# A nanobody against a RelE/ParE family toxin

The starting design is a nanobody that sets its three binding loops against a largely helical face of its target, a type II toxin-antitoxin system RelE/ParE family toxin from Lautropia mirabilis.

Target sequence: MKRKTLKVVYSQAAVESISDIVSYCRREFGVSVGRRVRAEFDAVRLLLAQFHYLCPTIERGSVYRKFITAGKNTIVYRFDPIGTEDRILIVAVFSAGTNIDYSDIID

Starting nanobody: EVKLVESGGGLVQPGGSLRLSCAASGSLYDLAIIGWYRQTPGKQRDLVADIIAGTFIRYGDSVKGRFTISRDNTKNTVYLQMNSLKPEDTAVYYCYGMDPSENEYWGQGTQVTVSS

A model of the two together, with the target as the first chain:
Amino acid sequence: MKRKTLKVVYSQAAVESISDIVSYCRREFGVSVGRRVRAEFDAVRLLLAQFHYLCPTIERGSVYRKFITAGKNTIVYRFDPIGTEDRILIVAVFSAGTNIDYSDIID
Amino acid sequence: EVKLVESGGGLVQPGGSLRLSCAASGSLYDLAIIGWYRQTPGKQRDLVADIIAGTFIRYGDSVKGRFTISRDNTKNTVYLQMNSLKPEDTAVYYCYGMDPSENEYWGQGTQVTVSS
């Protein structure tokens, strides 16, 4: 049986963070590193669309979950049942080495 | 299109080991899922192990603790180390990949036979 694939939606902040991370990597480490980092984010979209429930929550009882890419970028997301269909909302993306304060994540 | 080519299958005694290899025609970074399934005659393909998004690893229940999946991104190759093999591990082993657009890719399969 094929797994259900949920629509994945990005906050504007997440879109901007991904763009900034990819651009930084391309500029500082070359085109091939930039492509790799972009491919990692593309793969995460599939992971969350099909396997969102496998990632740990950011803290006990939170609706937000996190995934850390191979390049050590952190994606914060939630399952979003609001609206006409269930979806995954990526609310924030943090670059490698960031000390993340999850108390700042607001819908 | 991605092509997947398995190697390393063969005949082995119970308790023995084999290492399967799967060479991808492109970068492993372009595959959101890469891994191994196996099939016995008359049954559906069952998950053996896969790597999702480059970091999350799953194993089938019957192989946990005995099999290890790994990859070498410089060679665009995924490995399945199979230890403590049992007769019930006898199957055709397939390399499997899925790209972010959900296109699926299967290798041709390699036979593993565990018998005295």

Residues are numbered sequentially along each chain, not by an antibody scheme. The nanobody's CDR1 loop rests on target Arg36, Ala43 and Leu46. CDR2 covers a hydrophobic patch that includes target Leu47, Phe51 and Leu54, while CDR3 meets target Asp42, Arg45 and Leu46.

All structures and outcomes here are computed, not measured, and real binding may differ. Each step mutates the reference, meaning the best design so far, and is compared with it.

## The CDR2 and CDR3 loops

What does glycine in place of the nanobody's Thr55 do?

The variant is predicted to bind worse. Thr55 lies against target Ala70, and with glycine no reliable pose emerges. Losing the side chain may both remove that contact and loosen the loop. The starting design remains the reference.

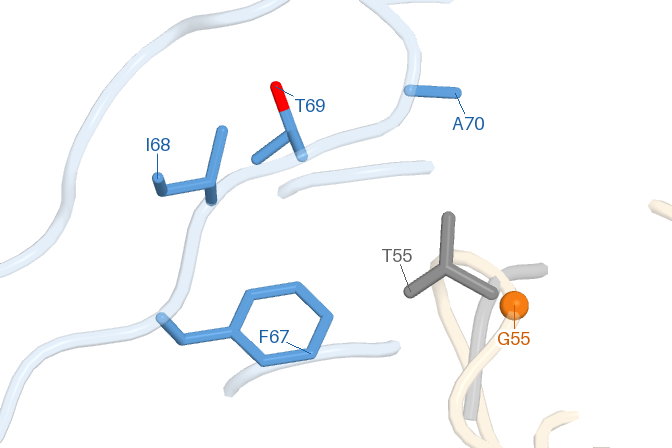
Glycine in place of Thr55 near target Thr69 and Ala70, with the old side chain gray, the new one orange and the target's residues blue. Throughout, dashed lines are the polar contacts of just the one model drawn; the text follows the consensus of the predictions, so the two can differ.

How does the nanobody fare with tyrosine in place of Phe56 and phenylalanine in place of Glu102?

Predicted binding is worse, and both mutations are dropped. Phe56 touches target Leu54 and Glu102 touches target Leu46, but the variant's placement is uncertain. Either the added hydroxyl or the new ring could be responsible.

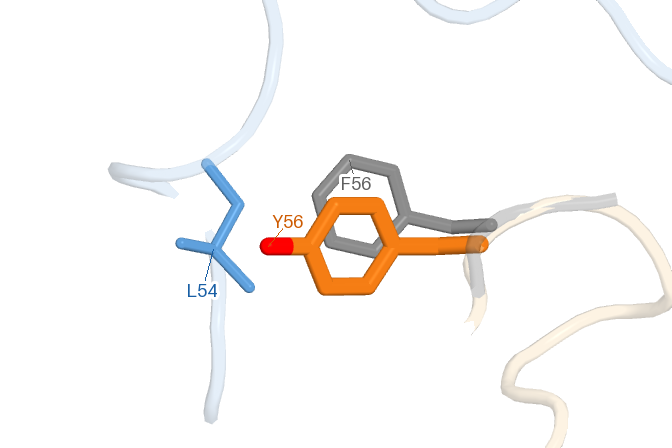
Tyrosine in place of Phe56, with target Leu54.

What follows from tryptophan in place of the nanobody's Met98?

This design is expected to bind worse and is set aside. The flexible methionine fits against target Leu46, whereas tryptophan yields no trustworthy pose. Its broad, rigid rings may be hard to accommodate beside the helix.

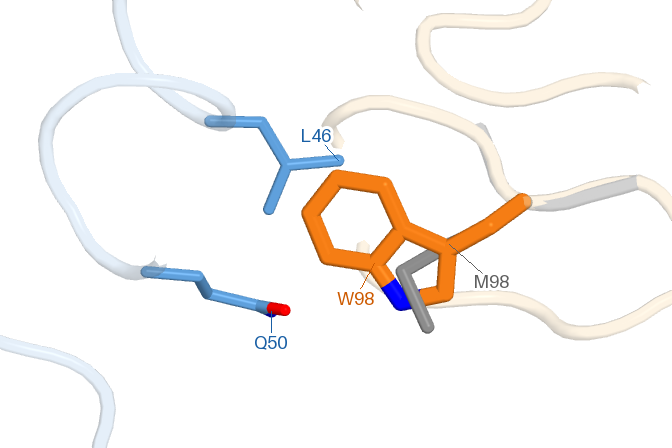
Tryptophan in place of Met98, laid onto the earlier design's pose, with target Leu46 and Gln50.

What if the nanobody has tyrosine in place of Ile52 and leucine in place of Phe56?

The pair is predicted to bind worse, leaving the reference unchanged. Ile52 sits on target Leu47 and Phe51, and Phe56 on target Leu54. The variant cannot be placed with confidence. Tyrosine might crowd the patch, but its effect cannot be separated from the leucine's.

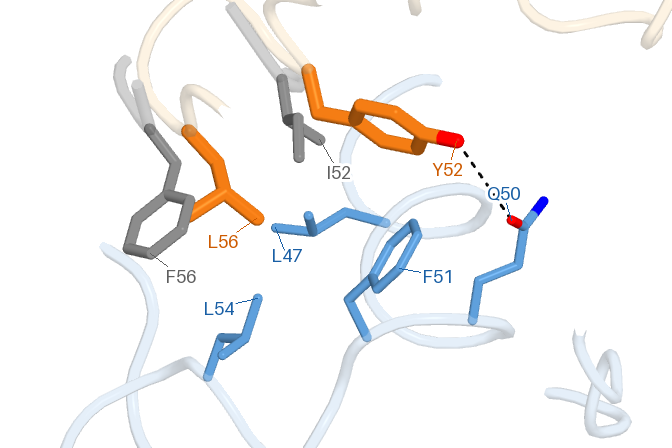
Tyrosine in place of Ile52 and leucine in place of Phe56, with target Leu47, Phe51 and Leu54.

## Around the target's hydrophobic patch

What does leucine in place of the nanobody's Ile52 do?

It is predicted to bind better, and this design becomes the reference. Leucine meets the same target residues, Leu47 and Phe51, so no new partner explains the gain. It branches farther from the backbone than isoleucine, which may give a more comfortable fit at the same size.

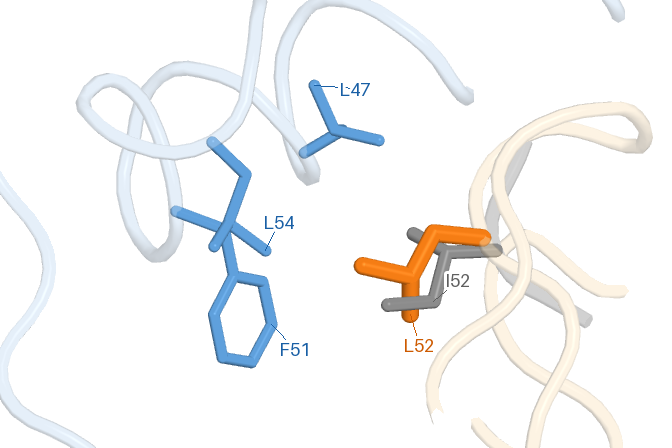
Leucine in place of Ile52, with target Leu47, Phe51 and Leu54.

And serine in place of the nanobody's Phe56?

Predicted binding is far worse, so phenylalanine stays. Its ring covers target Leu54, while the serine variant has no dependable pose. A small polar side chain probably leaves too much of this greasy surface uncovered.

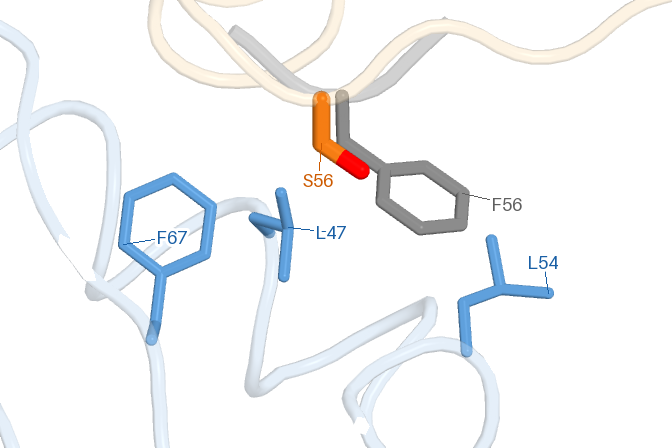
Serine in place of Phe56, with target Leu47, Leu54 and Phe67.

What comes of arginine in place of Ile33 together with isoleucine in place of Thr55 in the nanobody?

The variant is expected to bind far worse and is discarded. In the current reference, Ile33 only grazes target Arg3, Gln50 and Phe51, and Thr55 rests on target Ala70. Where the variant sits is unclear. A positive charge near target Arg3 could be repelled, although the mutation at 55 may also contribute.

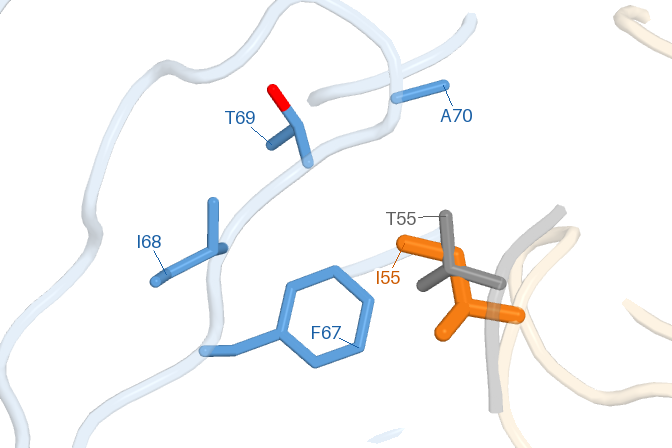
Isoleucine in place of Thr55, with target Phe67, Ile68, Thr69 and Ala70.

How does valine in place of the nanobody's Ala53 fare?

It is predicted to bind worse, and alanine is kept. Ala53 nestles among target Ala43, Val44, Leu47 and Phe67. Valine gives no convincing pose, suggesting that this hollow has little room beyond a methyl group.

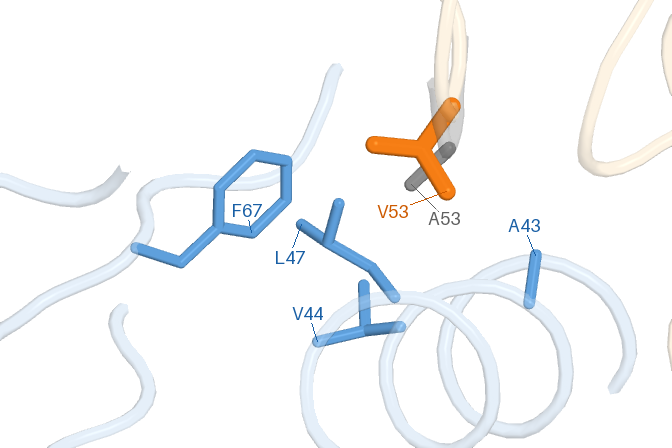
Valine in place of Ala53, with target Ala43, Val44, Leu47 and Phe67.

What happens with asparagine in place of Leu52 and threonine in place of Pro100 in the nanobody?

Modelled binding is worse, so neither mutation carries forward. Leu52 lies on target Leu47 and Phe51, and Pro100 on target Asp42, but the variant's position is unresolved. A polar amide is a poor chemical match for the hydrophobic patch, though threonine may share the blame.

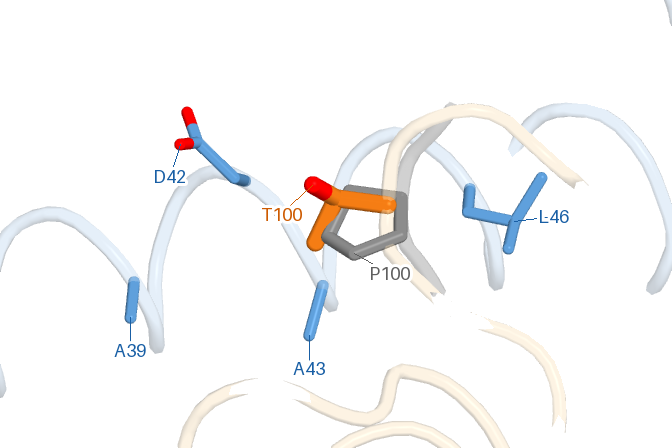
Threonine in place of Pro100, laid onto the earlier design's pose, with target Asp42, Ala43 and Leu46.

What about histidine in place of the nanobody's Phe56 and tyrosine in place of its Arg58?

This pair is predicted to bind far worse, and the reference stands. Phe56 contacts target Leu54, while Arg58 leans on target Phe51, close to the like charge of target Arg3. The variant has no reliable pose. Any relief from removing that charge may be outweighed by the more polar ring at 56 or by losing arginine's packing.

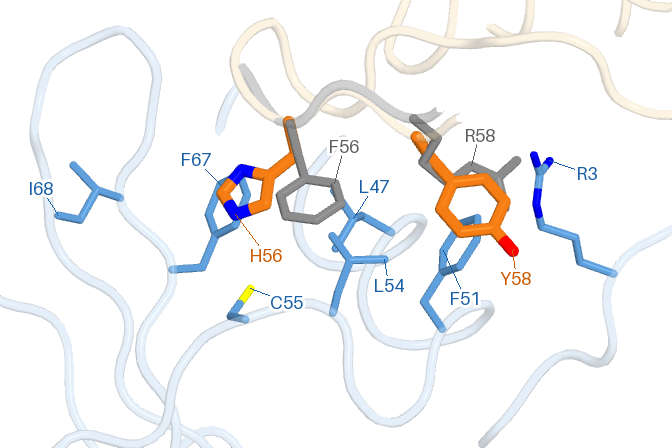
Histidine in place of Phe56 and tyrosine in place of Arg58, with target Arg3, Phe51 and Leu54.

## Along the target helix

What do aspartate in place of Tyr29 and alanine in place of Pro100 do to the nanobody?

Together they are predicted to bind better, giving a new reference. Aspartate lies against target Arg36 as tyrosine does, now offering an opposite charge. Alanine keeps proline's contact with target Asp42 and restores a backbone hydrogen bond to target Arg45, present at the start but absent from the Leu52 design. Either mutation could account for the gain.

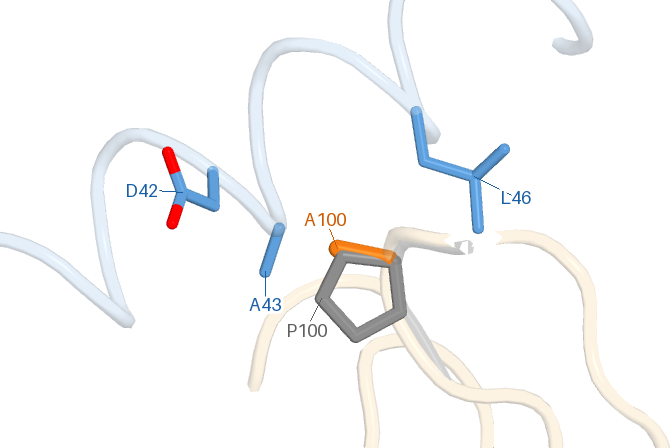
Alanine in place of Pro100, with target Asp42, Ala43 and Leu46.

How does the nanobody respond to isoleucine in place of Met98 and threonine in place of Ala100?

It is expected to bind worse, and both mutations are dropped. Isoleucine only brushes target Leu46, which methionine packs against. Threonine touches target Ala43 as well as Asp42, but the backbone hydrogen bond to target Arg45 disappears. Shorter reach at 98 and the missing bond are both plausible causes.

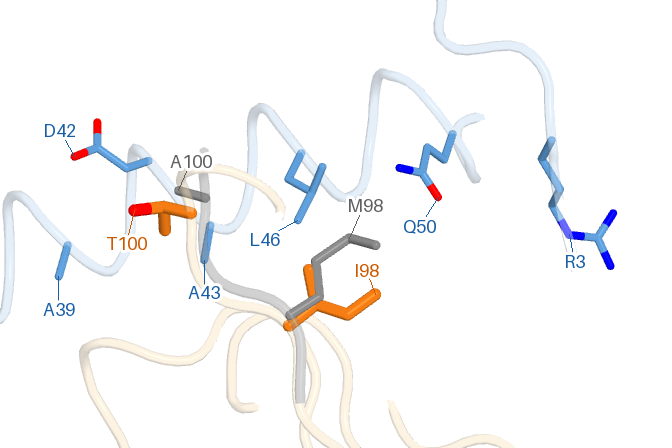
Threonine in place of Ala100 and isoleucine in place of Met98, with target Asp42, Ala43 and Leu46.

What results from tyrosine in place of the nanobody's Asp29 and glutamine in place of its Gly54?

The design is predicted to bind far better and takes over as the reference. The returning tyrosine keeps the contact with target Arg36 and adds a hydrogen bond to it. Glutamine lightly touches target Glu40 and Ala70, where glycine has no steady partner, and the nanobody's Glu102 gains contact with target Thr5. The credit cannot be divided, but the result suggests that position 29 does not need a negative charge.

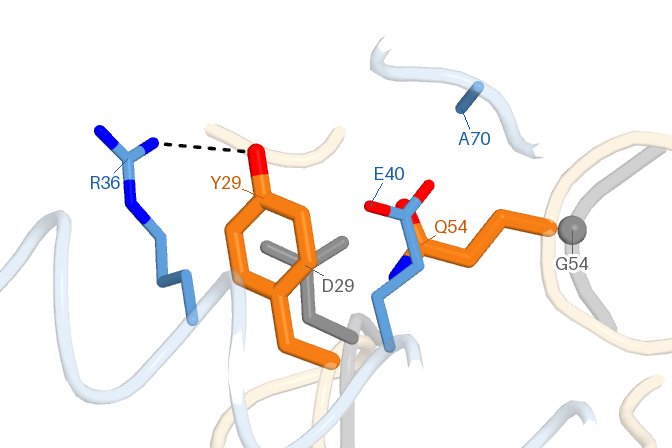
Tyrosine in place of Asp29 and glutamine in place of Gly54, with target Arg36, Glu40 and Ala70.

## CDR2 and the neighbouring loops

What does isoleucine in place of the nanobody's Phe56 do?

Predicted binding is better, and the mutation joins the reference. Where phenylalanine touches target Leu54, isoleucine settles on target Leu47 and Phe67. The nanobody's Ile33 gains contact with target Leu46 and its Gln54 with target Ala70, while its Ala53 loses target Val44. A compact hydrophobic side chain may let the loops seat more snugly.

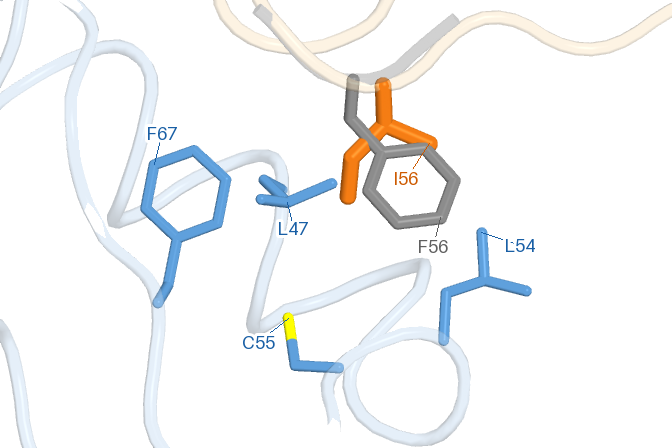
Isoleucine in place of Phe56, with target Leu47, Leu54 and Phe67.

What if the nanobody takes phenylalanine in place of Leu52 and glycine in place of Tyr96?

It is predicted to bind far worse, so neither is kept. Phenylalanine adds target Leu46 to leucine's partners, Leu47 and Phe51. Tyr96 skims target Met1 and Arg3, and glycine skims only Met1. The nanobody's Met98 gains target Met1, but its Ala53 and Ile56 both lose target Leu47, and its Glu102 loses a hydrogen bond to target Thr5. The larger ring may push CDR2 away, or removing Tyr96 may undermine CDR3.

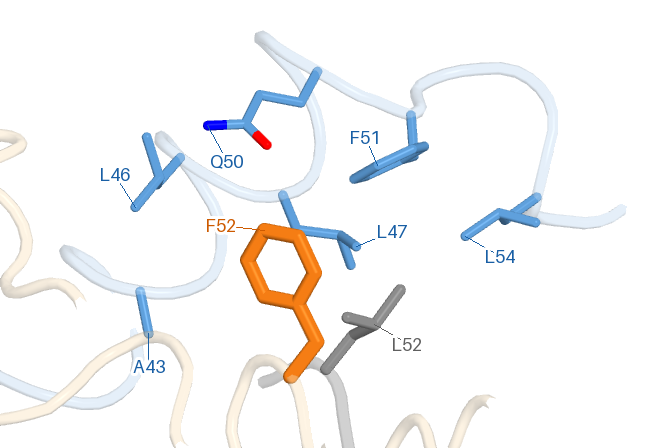
Phenylalanine in place of Leu52, with target Leu46, Leu47 and Phe51.

How do tryptophan in place of Tyr29 and phenylalanine in place of Ala53 affect the nanobody?

Modelled binding is far worse, and the reference holds. Tyr29 packs against and hydrogen-bonds to target Arg36, while Ala53 fits among target Ala43, Leu47 and Phe67. The variant has no credible pose. Crowding at 53 would agree with the valine result, though tryptophan's part is unknown.

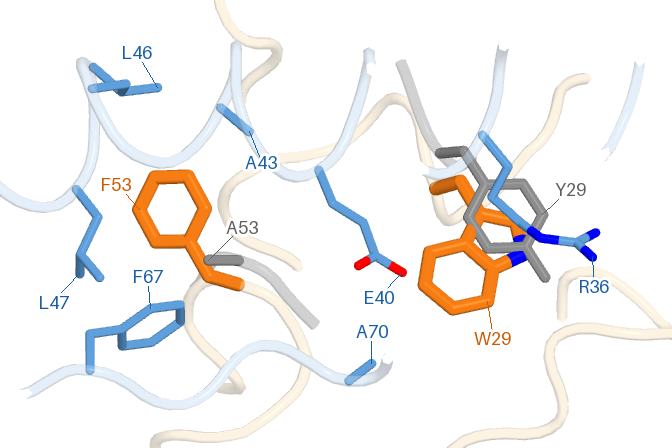
Phenylalanine in place of Ala53 and tryptophan in place of Tyr29, with target Arg36, Ala43, Leu47 and Phe67.

What follows from methionine in place of the nanobody's Tyr29 and serine in place of its Ala100?

The variant is expected to bind worse and is not adopted. Methionine still touches target Arg36 and serine still touches target Asp42, but the hydrogen bonds to target Arg36 and Arg45 are gone. The nanobody's Ala53 also loses target Ala43. The missing bonds are a likely cost, though neither mutation is tested alone.

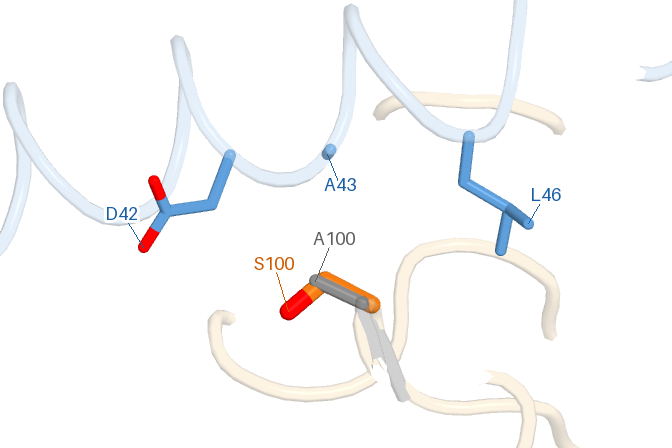
Serine in place of Ala100, with target Asp42, Ala43 and Leu46.

## The whole interface

The best design carries leucine in place of Ile52, glutamine in place of Gly54, isoleucine in place of Phe56 and alanine in place of Pro100. It is predicted to bind far better than the starting design, with a confidently modelled interface.

Best design: EVKLVESGGGLVQPGGSLRLSCAASGSLYDLAIIGWYRQTPGKQRDLVADILAQTIIRYGDSVKGRFTISRDNTKNTVYLQMNSLKPEDTAVYYCYGMDASENEYWGQGTQVTVSS

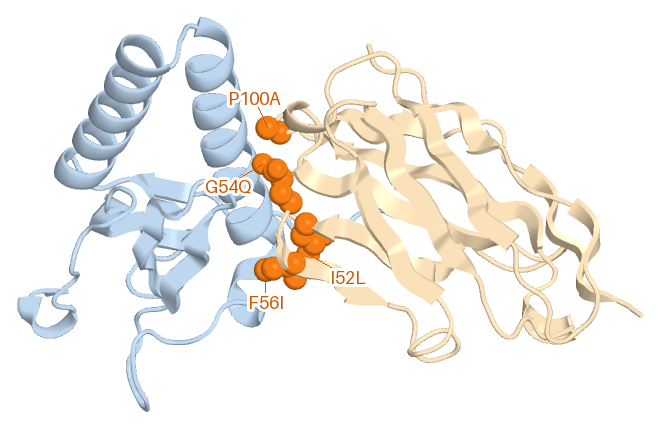
The whole final complex, with the target pale blue, the nanobody pale orange and the side chains that differ from the start as orange spheres.

The predictions favor closely fitted hydrophobic side chains over target Leu47, Phe51 and Phe67. On the nanobody, that means leucine at 52, a small alanine at 53 and isoleucine at 56. Its Ala32, Ile33 and Met98 cover target Leu46, its Gln54 and Thr55 meet target Ala70, and its framework residues Tyr37 and Trp106 rest on target Met1.

Around this core, the favored design has hydrogen bonds from Tyr29 to target Arg36, from the Ala100 backbone to target Arg45, and from Glu102 to target Thr5. The nanobody's Arg58 stays on target Phe51 despite the like charge nearby.

Single mutations in the nanobody argue against extra bulk at 53, tryptophan at 98, glycine at 55 and a small polar residue at 56. With less certainty, because they come from paired mutations, the predictions also discourage aromatic or polar residues at 52, arginine at 33, and serine or threonine at 100.